Sequence changes in a nanobody against the PQQ biosynthesis chaperone PqqD

Target, PqqD from Pseudomonadota: MSVVTDFHPALSPMFRLQFEPAQEAWVLLYPEGMVRLSDTAAVVLRRCDGSASVGQIIEALQREFPGAELEDDVRGFIADARQHGWVA
Starting nanobody, 122 residues: QVQLQESGGGLVQAGGSLRLSCAASGNISLIVRTGWYRQAPGKEREFVASISYDGLTFYADSVKGRFTISRDNAKNTVYLQMNSLKPEDTAVYYCAVRLLSGGIPRRNAGYWGQGTQVTVSS

The predicted pose of the binder on its target:
């Protein structure tokens, strides 16, 4: 359904996104652990604040990173993040 | 690909200051963050500071309050202002960048400069 691709993803309040110098990486923190993120995954998740649709996130990333071909990767990542409960 | 050139290293007395520069050229539009790292003889390379493409800064605990990272986008240059230097800050300082890569969540591609020596005498 097109509704899924048009939703405005927001990081679940169960998770906290932060940069950890000891890990040299962005991480997702939750009560029982953490997930280490690639810089690219972190760039996407940092834009998941509920204010933008997936399409708008992709457009913003294309402006920040001219020449990047990220659309399929970003859509796939956000779908996976939603399935894992990272975003709603 | 990205080329990085560090400069600004040298010999300074404890309590003094230095400013390091990291000038970037090449395919710089994909840089997600730029960082400074250092390596003293016989030790592993350690994180010092980083600045993200959108201006967020992060520091190792050992340098907080003494070092400041900043960026001049017009010159494609990242700076590390190092104040209140201590002998323990003696190291080769490296600039490195992380690029936005295809395939999420892939490992980031990264490039390193050749390093600049900082020596802090007592």
């Amino acid at each position: 359904m097109s509704v899924v691709t048009d939703f405005h993803p927001a990081l679940s309040p169960m998770f906290r996104l932060q940069f950890e110098p000891a890990q040299e990486a962005w991480v997702l923190l939750y009560p029982e652990g953490m997930v280490r993120l690639s810089d690219t995954a972190a760039v996407v998740l940092r834009r998941c604040d509920g204010s933008a649709s997936v399409g708008q996130i992709i457009e913003a990333l294309q402006r920040e990173f001219p020449g990047a071909e990220l659309e399929d990767d970003v859509r796939g990542f956000i779908a996976d993040a939603r399935q894992h409960g990272w975003v709603a | 690909q990205v080329q990085l050139q560090e400069s600004g290293g040298g010999l300074v007395q404890a309590g003094g200051s230095l400013r390091l520069s990291c000038a970037a050229s090449g395919n710089i539009s994909l840089i997600v963050r730029t960082g400074w790292y250092r390596q003293a003889p016989g030790k592993e390379r350690e994180f010092v500071a980083s600045i993200s493409y959108d201006g967020l800064t992060f520091y190792a605990d050992s340098v907080k309050g003494r070092f400041t990272i900043s960026r001049d986008n017009a010159k494609n240059t990242v700076y590390l202002q190092m104040n209140s230097l201590k002998p323990e800050d003696t190291a080769v300082y490296y600039c490195a960048v992380r690029l936005l890569s295809g395939g999420i969540p892939r490992r980031n591609a990264g490039y390193w400069g050749q390093g600049t020596q900082v020596t802090v005498s007592s």

PqqD is a small chaperone that carries the precursor peptide in the biosynthesis of pyrroloquinoline quinone; the sequence above may be one domain of it. All structures and outcomes described here are computed predictions, not laboratory measurements. Residue numbers run sequentially along each chain as shown, not by an antibody numbering scheme.

The site on the target mixes greasy and charged surface. Strand residues F19, E24 and W26 lie on one side, with P21 nearby. Helices supply D39, T40, A41, V43, R46, R47, E64, D73, V74 and F77, and loops add S38, F65, P66, A68, E69 and L70. A binder therefore meets exposed aromatic rings, acids (E24, D39, E64, E69, D73) and a basic pair (R46, R47). The nanobody approaches with its three CDR loops and some framework residues. Each mutant below is built on the working design, meaning the best-ranked sequence so far, and is compared with it.

1. The first mutant carries two swaps, D54G in CDR2 and S101G in CDR3. In the starting design, D54 forms a salt bridge with target R46, and the backbone of S101 hydrogen-bonds to target T40. The model says D54G with S101G greatly weakens the interface with the target, and the starting design remains the working design. No reliable placement emerges for the mutant, so its contacts cannot be read. Loss of the acid facing R46 is a plausible contributor, but the pair does not separate the two swaps.

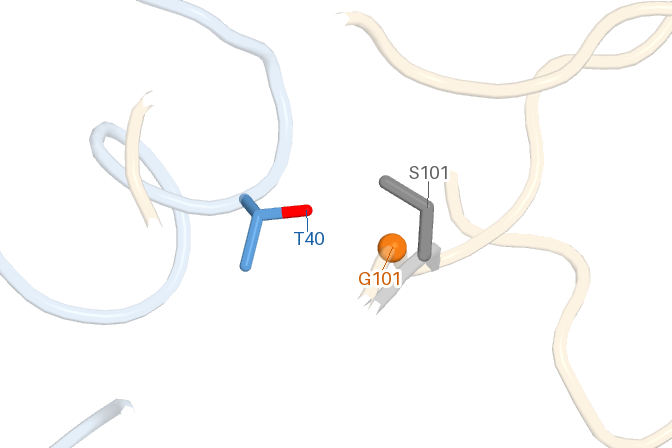
Close-up of S101G with target residue T40, the old side chain in gray, the new one in orange and the target in blue. Here and below, any dashes link polar atoms that lie close in one sampled model; a bond that most other predictions lack is treated as absent in the text.

2. This mutant combines L30S in CDR1 with D54R in CDR2. L30 makes only slight contact with target F65, P66 and A68, while D54 holds its salt bridge with R46. Predicted affinity for the L30S, D54R variant goes down sharply, and the working design is unchanged. Again the model settles on no dependable pose. A likely reason is charge: D54R puts a positive side chain where an acid had faced target R46, though L30S changes at the same time.

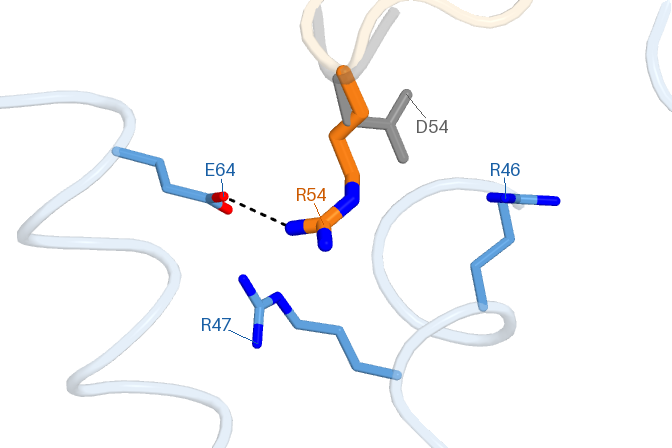
Close-up of D54R with target residues R46, R47 and E64.

3. The single swap is Y53M, in CDR2. Y53 packs against target V43, E64 and F65, placing an aromatic ring beside both greasy and polar surface. The predicted bottom line on Y53M: much poorer binding, so Y53 stays. The mutant's position on the target is too uncertain to list new contacts. Methionine is hydrophobic but flexible and not aromatic, which suggests that greasy character alone does not replace the ring here.

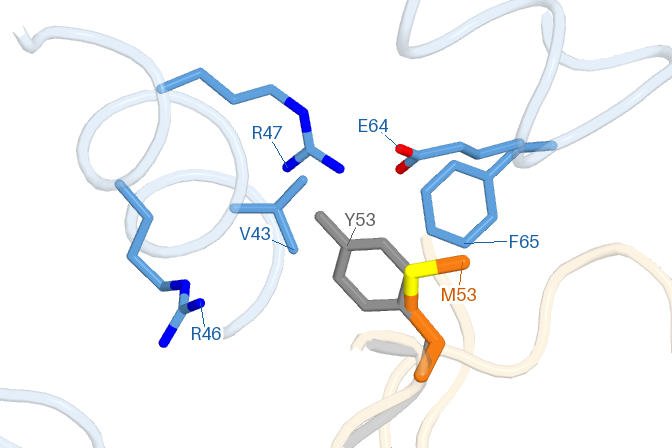
Close-up of Y53M with target residues V43, R46, R47, E64 and F65.

4. L100Y replaces a CDR3 leucine that packs on target T40, F65 and L70. With L100Y, the predicted association of this binder with the target seems to hold, at about the level of the working design, which is kept. Y100 packs on the same three residues. Elsewhere, the backbone of P105 gains a hydrogen bond to S38 and the side chain of N108 gains one to the backbone of D39, while R98 loses its salt bridge with D39. Both leucine and tyrosine are large enough to cover this greasy patch, which probably explains the small effect.

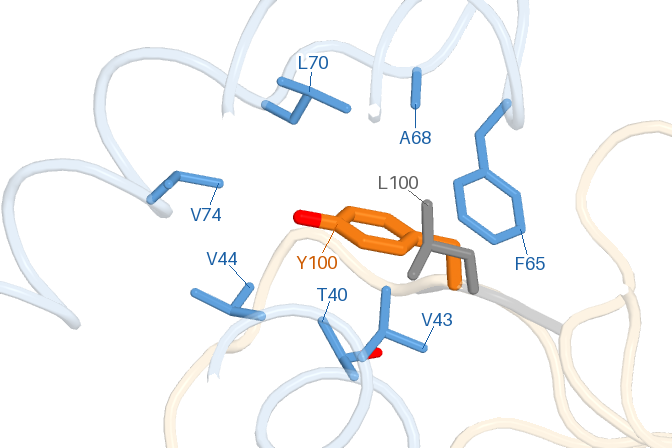
Close-up of L100Y with target residues T40, V43, V44, F65, A68, L70 and V74.

5. S101D changes the CDR3 serine whose backbone hydrogen-bonds to target T40. After S101D, the binder is predicted to hold on to the target about as tightly as the working design does, and the swap is not carried forward. D101 now only grazes T40, and the backbone hydrogen bond is gone. In exchange, N108 packs on S38 and its side chain hydrogen-bonds to the backbone of D39. These gains may offset the loss.

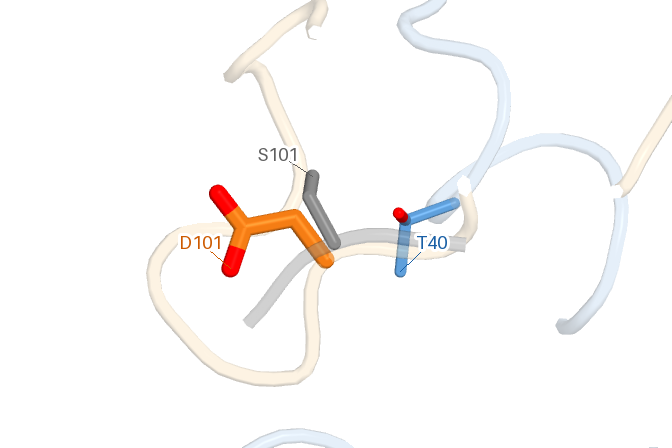
Close-up of S101D with target residue T40.

6. L100G returns to the CDR3 leucine that packs on target T40, F65 and L70, this time removing the side chain altogether. The model says L100G weakens the interface with the target by a large margin, so L100 stays. No trustworthy bound arrangement is found. Glycine has no side chain to fill the space against F65 and L70, and that loss of hydrophobic bulk is the likeliest cause.

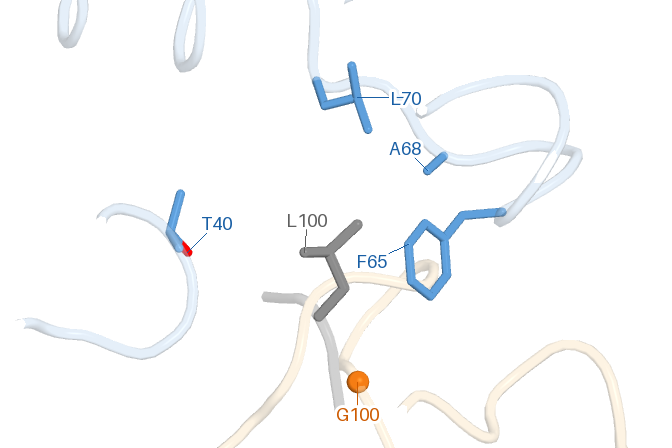
Close-up of L100G with target residues T40, F65, A68 and L70.

7. G103Y puts a large aromatic side chain at a CDR3 position where the glycine only skims target D73. Predicted affinity for the G103Y variant stays about the same, and the working design stands. Y103 also makes no more than marginal contact with D73. The added bulk appears to find no firm partner on the target, which fits the flat result.

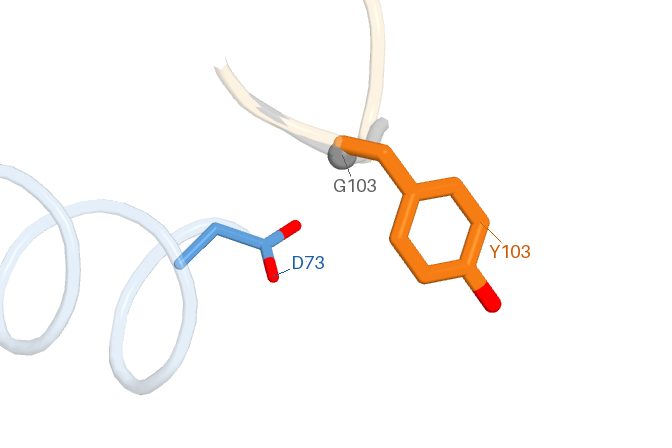
Close-up of G103Y with target residue D73.

8. S101Q is another swap of the CDR3 serine whose backbone hydrogen-bonds to target T40, now to a longer, uncharged polar residue. The predicted bottom line on S101Q: binding about unaffected, with no change to the working design. Q101 has only a passing contact with T40 and the backbone bond disappears, while V32 in CDR1 newly packs on D39. As with S101D, losing that one hydrogen bond seems tolerable.

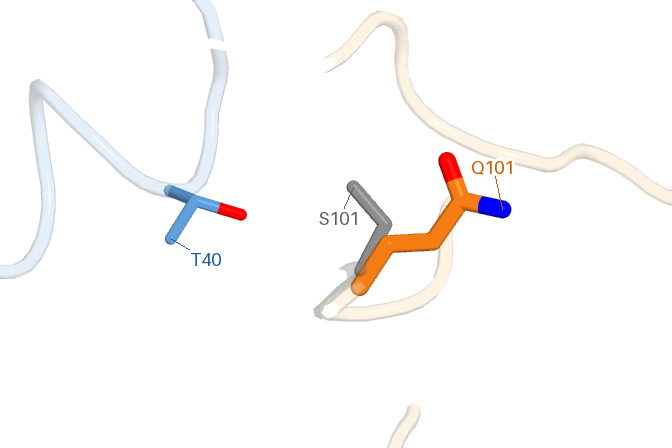
Close-up of S101Q with target residue T40.

9. R106S removes a CDR3 arginine that has no steady contact with the target. With R106S, the computed association of this binder with the target seems to hold, and the working design is retained. S106 lightly touches S38, and R98 loses its salt bridge with D39. A side chain without a stable partner probably has little to give up when it is shortened.

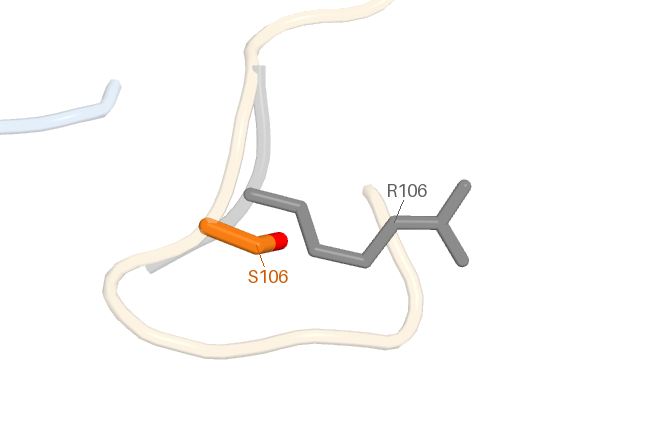
Close-up of R106S, with no target residue near enough to be drawn.

10. S29M alters a CDR1 serine whose side chain hydrogen-bonds to the backbone of target P66. After S29M, the binder is predicted to hold on to the target more loosely than the working design does, so S29 stays. M29 packs on P66 instead. Methionine's side chain cannot supply the hydroxyl hydrogen bond that serine offers, and the new hydrophobic contact apparently does not make up for it.

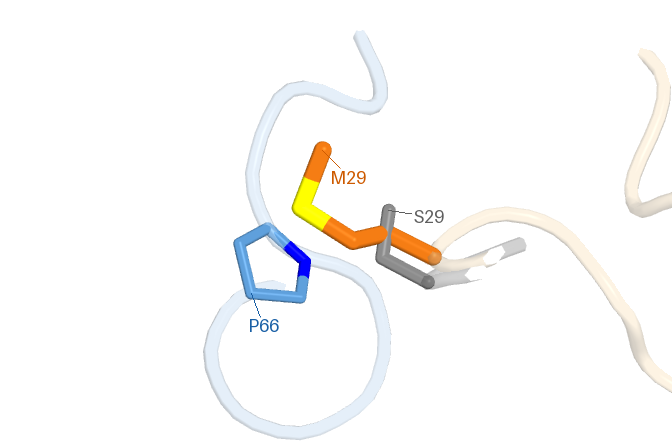
Close-up of S29M with target residue P66.

11. This mutant pairs two CDR3 swaps, G103H and R107G. G103 just brushes target D73, and R107 has no lasting target contact. The model says G103H with R107G strengthens the interface with the target, and the pair enters the working design. H103 has no steady contact and G107 only touches S38 lightly. The clearer gains lie elsewhere: R98 packs on D39, and the backbone of I104 hydrogen-bonds to S38. A small change in how the loop sits could account for this, but the swaps are not tested apart.

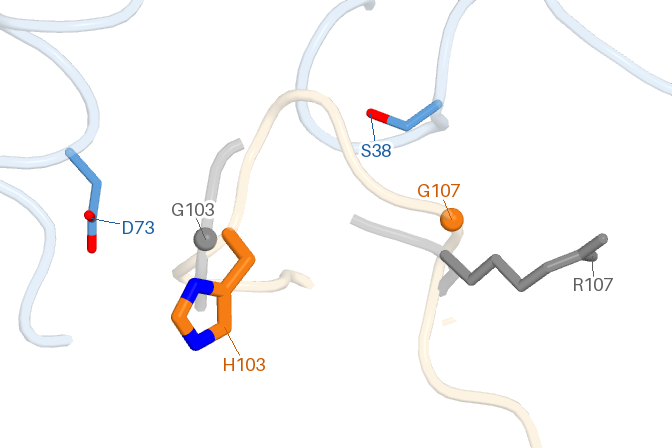
Close-up of R107G and G103H with target residues S38 and D73.

12. L30M in CDR1 and Y53F in CDR2 are made together. L30 now packs on target A68, and Y53 on V43, E64 and F65. Predicted affinity for the L30M, Y53F variant stays about the same, and neither swap is adopted. M30 packs on F65, G67 and A68, while F53 keeps all three of the tyrosine's contacts. Phenylalanine retains the aromatic ring and loses only the hydroxyl, so the ring may be what matters at 53, unless L30M masks a cost.

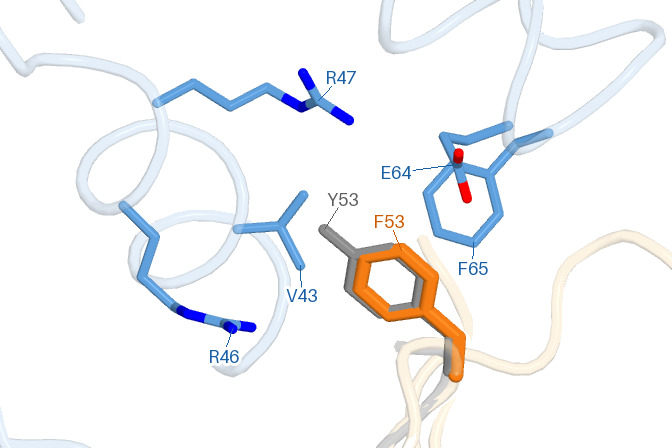
Close-up of Y53F with target residues V43, R46, R47, E64 and F65.

13. S52T makes a small change in CDR2, at a serine with no steady target contact. The predicted bottom line on S52T: improved binding, and T52 joins the working design. T52 makes slight contact with W26, and R33 in CDR1 gains a salt bridge with E24. Threonine keeps the hydroxyl and adds a methyl group, which may suit the edge of the tryptophan.

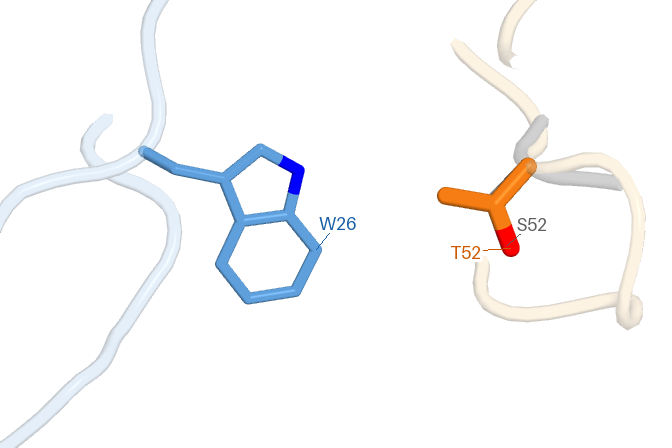
Close-up of S52T with target residue W26.

14. F58Y in CDR2 and L99Y in CDR3 are introduced together. F58 packs on target F19 and W26, and L99 has slight contact with T40. With F58Y and L99Y, the predicted association of this binder with the target seems to deteriorate badly, and both swaps are dropped. Y58 and Y99 keep the contacts of the residues they replace, but R33 loses its salt bridge with E24 and L56 no longer packs on W26. These losses point the right way without clearly explaining so large a drop, and the two swaps cannot be separated.

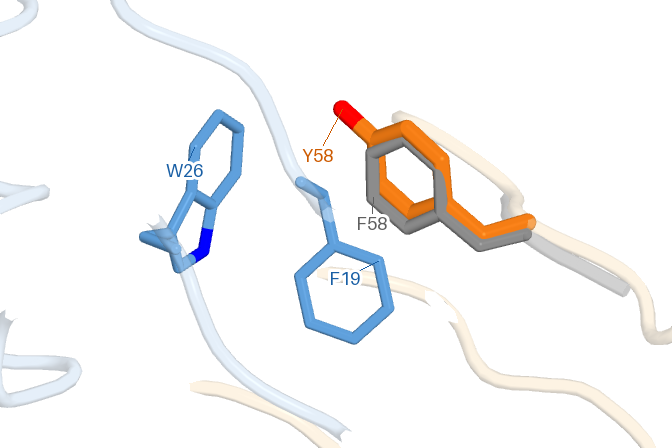
Close-up of F58Y with target residues F19 and W26.

15. R33K in CDR1 comes with G107P in CDR3. R33 packs on target F19 and forms salt bridges with E24 and D39; G107 only grazes S38. After R33K and G107P, the binder is predicted to hold on to the target more loosely than the working design does, which therefore stands. K33 keeps D39 but loses F19 and E24, and P107 still just grazes S38. F47 also loses F19, and R98 loses a salt bridge with E24, despite new hydrogen bonds from N108 to T40. Lysine keeps the positive charge but not arginine's broader charged group, a possible reason for the lost partners, though G107P may contribute.

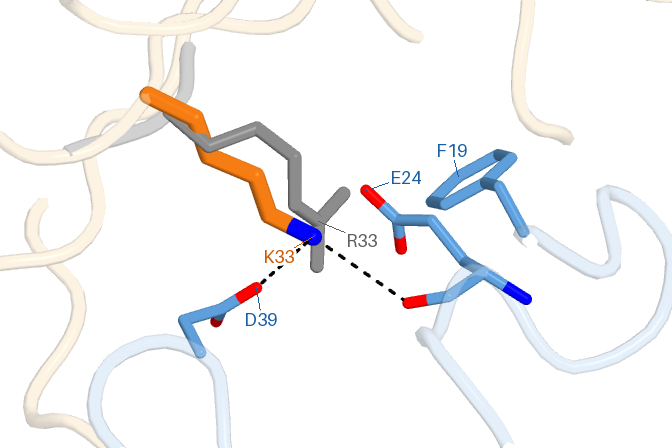
Close-up of R33K with target residues F19, E24 and D39.

16. Y53I in CDR2 is combined with G102Y in CDR3. Y53 packs on target V43, E64 and F65, while G102 makes marginal contact with L70 and D73. The model says Y53I with G102Y greatly weakens the interface with the target, and the working design keeps both original residues. I53 packs on F65 alone, and Y102 only skims D73. Isoleucine is greasy but has no ring, so the lost contacts at 53 are a reasonable suspect, with G102Y's share unknown.

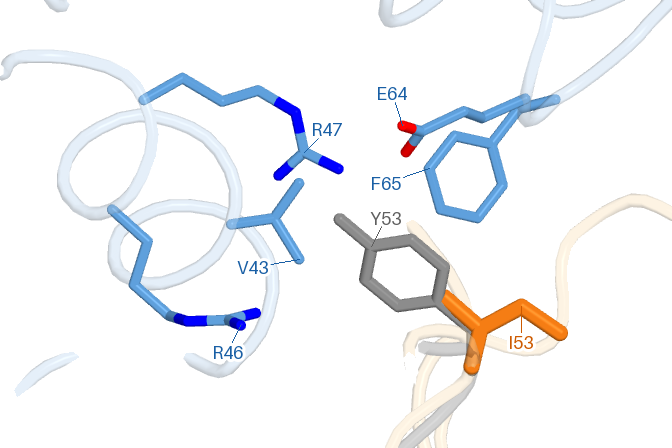
Close-up of Y53I with target residues V43, R46, R47, E64 and F65.

17. L30S in CDR1 is paired with G102R in CDR3. L30 lightly touches target F65 and A68, and G102 has slight contact with L70 and D73. Predicted affinity for the L30S, G102R variant goes up, and both swaps are carried forward. S30 retains only a light touch on F65, whereas R102 packs on L70 and forms a salt bridge with D73. Opposite charges meeting at D73 offer the likeliest reason, although the pair is not split.

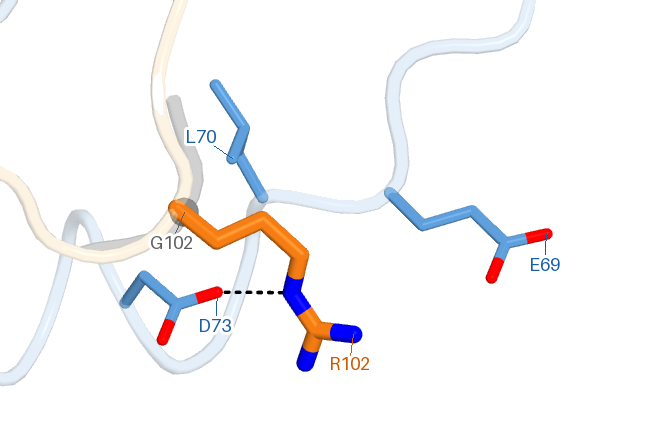
Close-up of G102R with target residues E69, L70 and D73.

18. I104R replaces a CDR3 isoleucine that packs on target T40, A41, D73, V74 and F77, with its backbone hydrogen-bonded to S38. The predicted bottom line on I104R: poorer binding, so I104 remains. R104 forms a salt bridge with D80, but the isoleucine's packing and backbone bond are lost, and R102 no longer packs on L70. One new charge pair seems a poor trade for a hydrophobic side chain set among V74, F77 and A41.

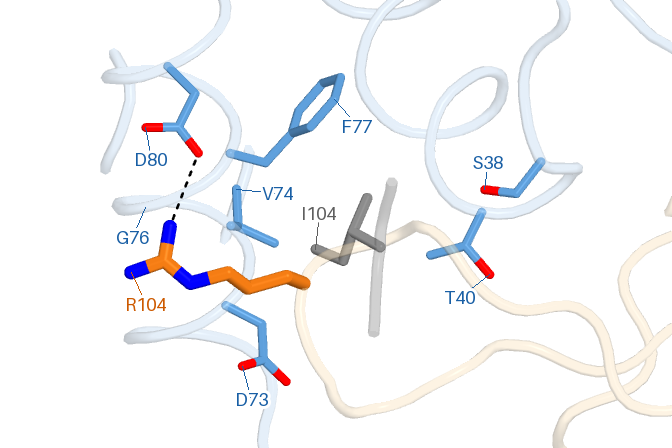
Close-up of I104R with target residues S38, T40, D73, V74, G76, F77 and D80.

The best design overall is the one from mutant 17, which differs from the start by L30S, S52T, G102R, G103H and R107G and is predicted to bind far better.

Final nanobody: QVQLQESGGGLVQAGGSLRLSCAASGNISSIVRTGWYRQAPGKEREFVASITYDGLTFYADSVKGRFTISRDNAKNTVYLQMNSLKPEDTAVYYCAVRLLSRHIPRGNAGYWGQGTQVTVSS

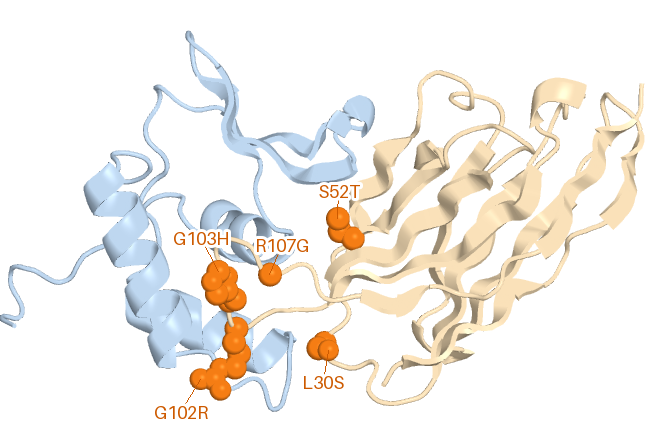
The whole final complex, with the target in pale blue, the binder in pale orange and the side chains that differ from the start as orange spheres.

What this target wants from a binder, as far as the predictions go, is greasy side chains over its hydrophobic patches and charges matched to its acids and bases. Binder position 53 favors an aromatic ring against V43, E64 and F65: phenylalanine holds in a paired mutant, methionine fails alone, and isoleucine fails in company. Position 100 needs bulk against F65 and L70, where leucine and tyrosine both serve and glycine does not. Position 104 favors isoleucine over arginine beside V74 and F77. F58 is best left as it is between F19 and W26, though its tyrosine swap is tested only alongside L99Y.

Among charged positions, 54 favors an acid facing R46. Both swaps there fail in pairs, and since L30S later appears in an improved design, D54R is the likelier fault in mutant 2. Arginine at 33 suits E24 and D39 better than lysine appears to, with G107P as a caveat. Arginine at 102 is favored for its reach to D73 and L70, while tyrosine there shows no such contacts.

Smaller residues matter too. Serine at 29 is favored for its hydrogen bond to P66, and threonine at 52 for its place near W26. Position 101 tolerates aspartate and glutamine, and 103 gains nothing clear from tyrosine. The predictions advise against stripping bulk from the greasy contacts, setting a positive charge against R46, or trading buried hydrophobic packing for a lone salt bridge.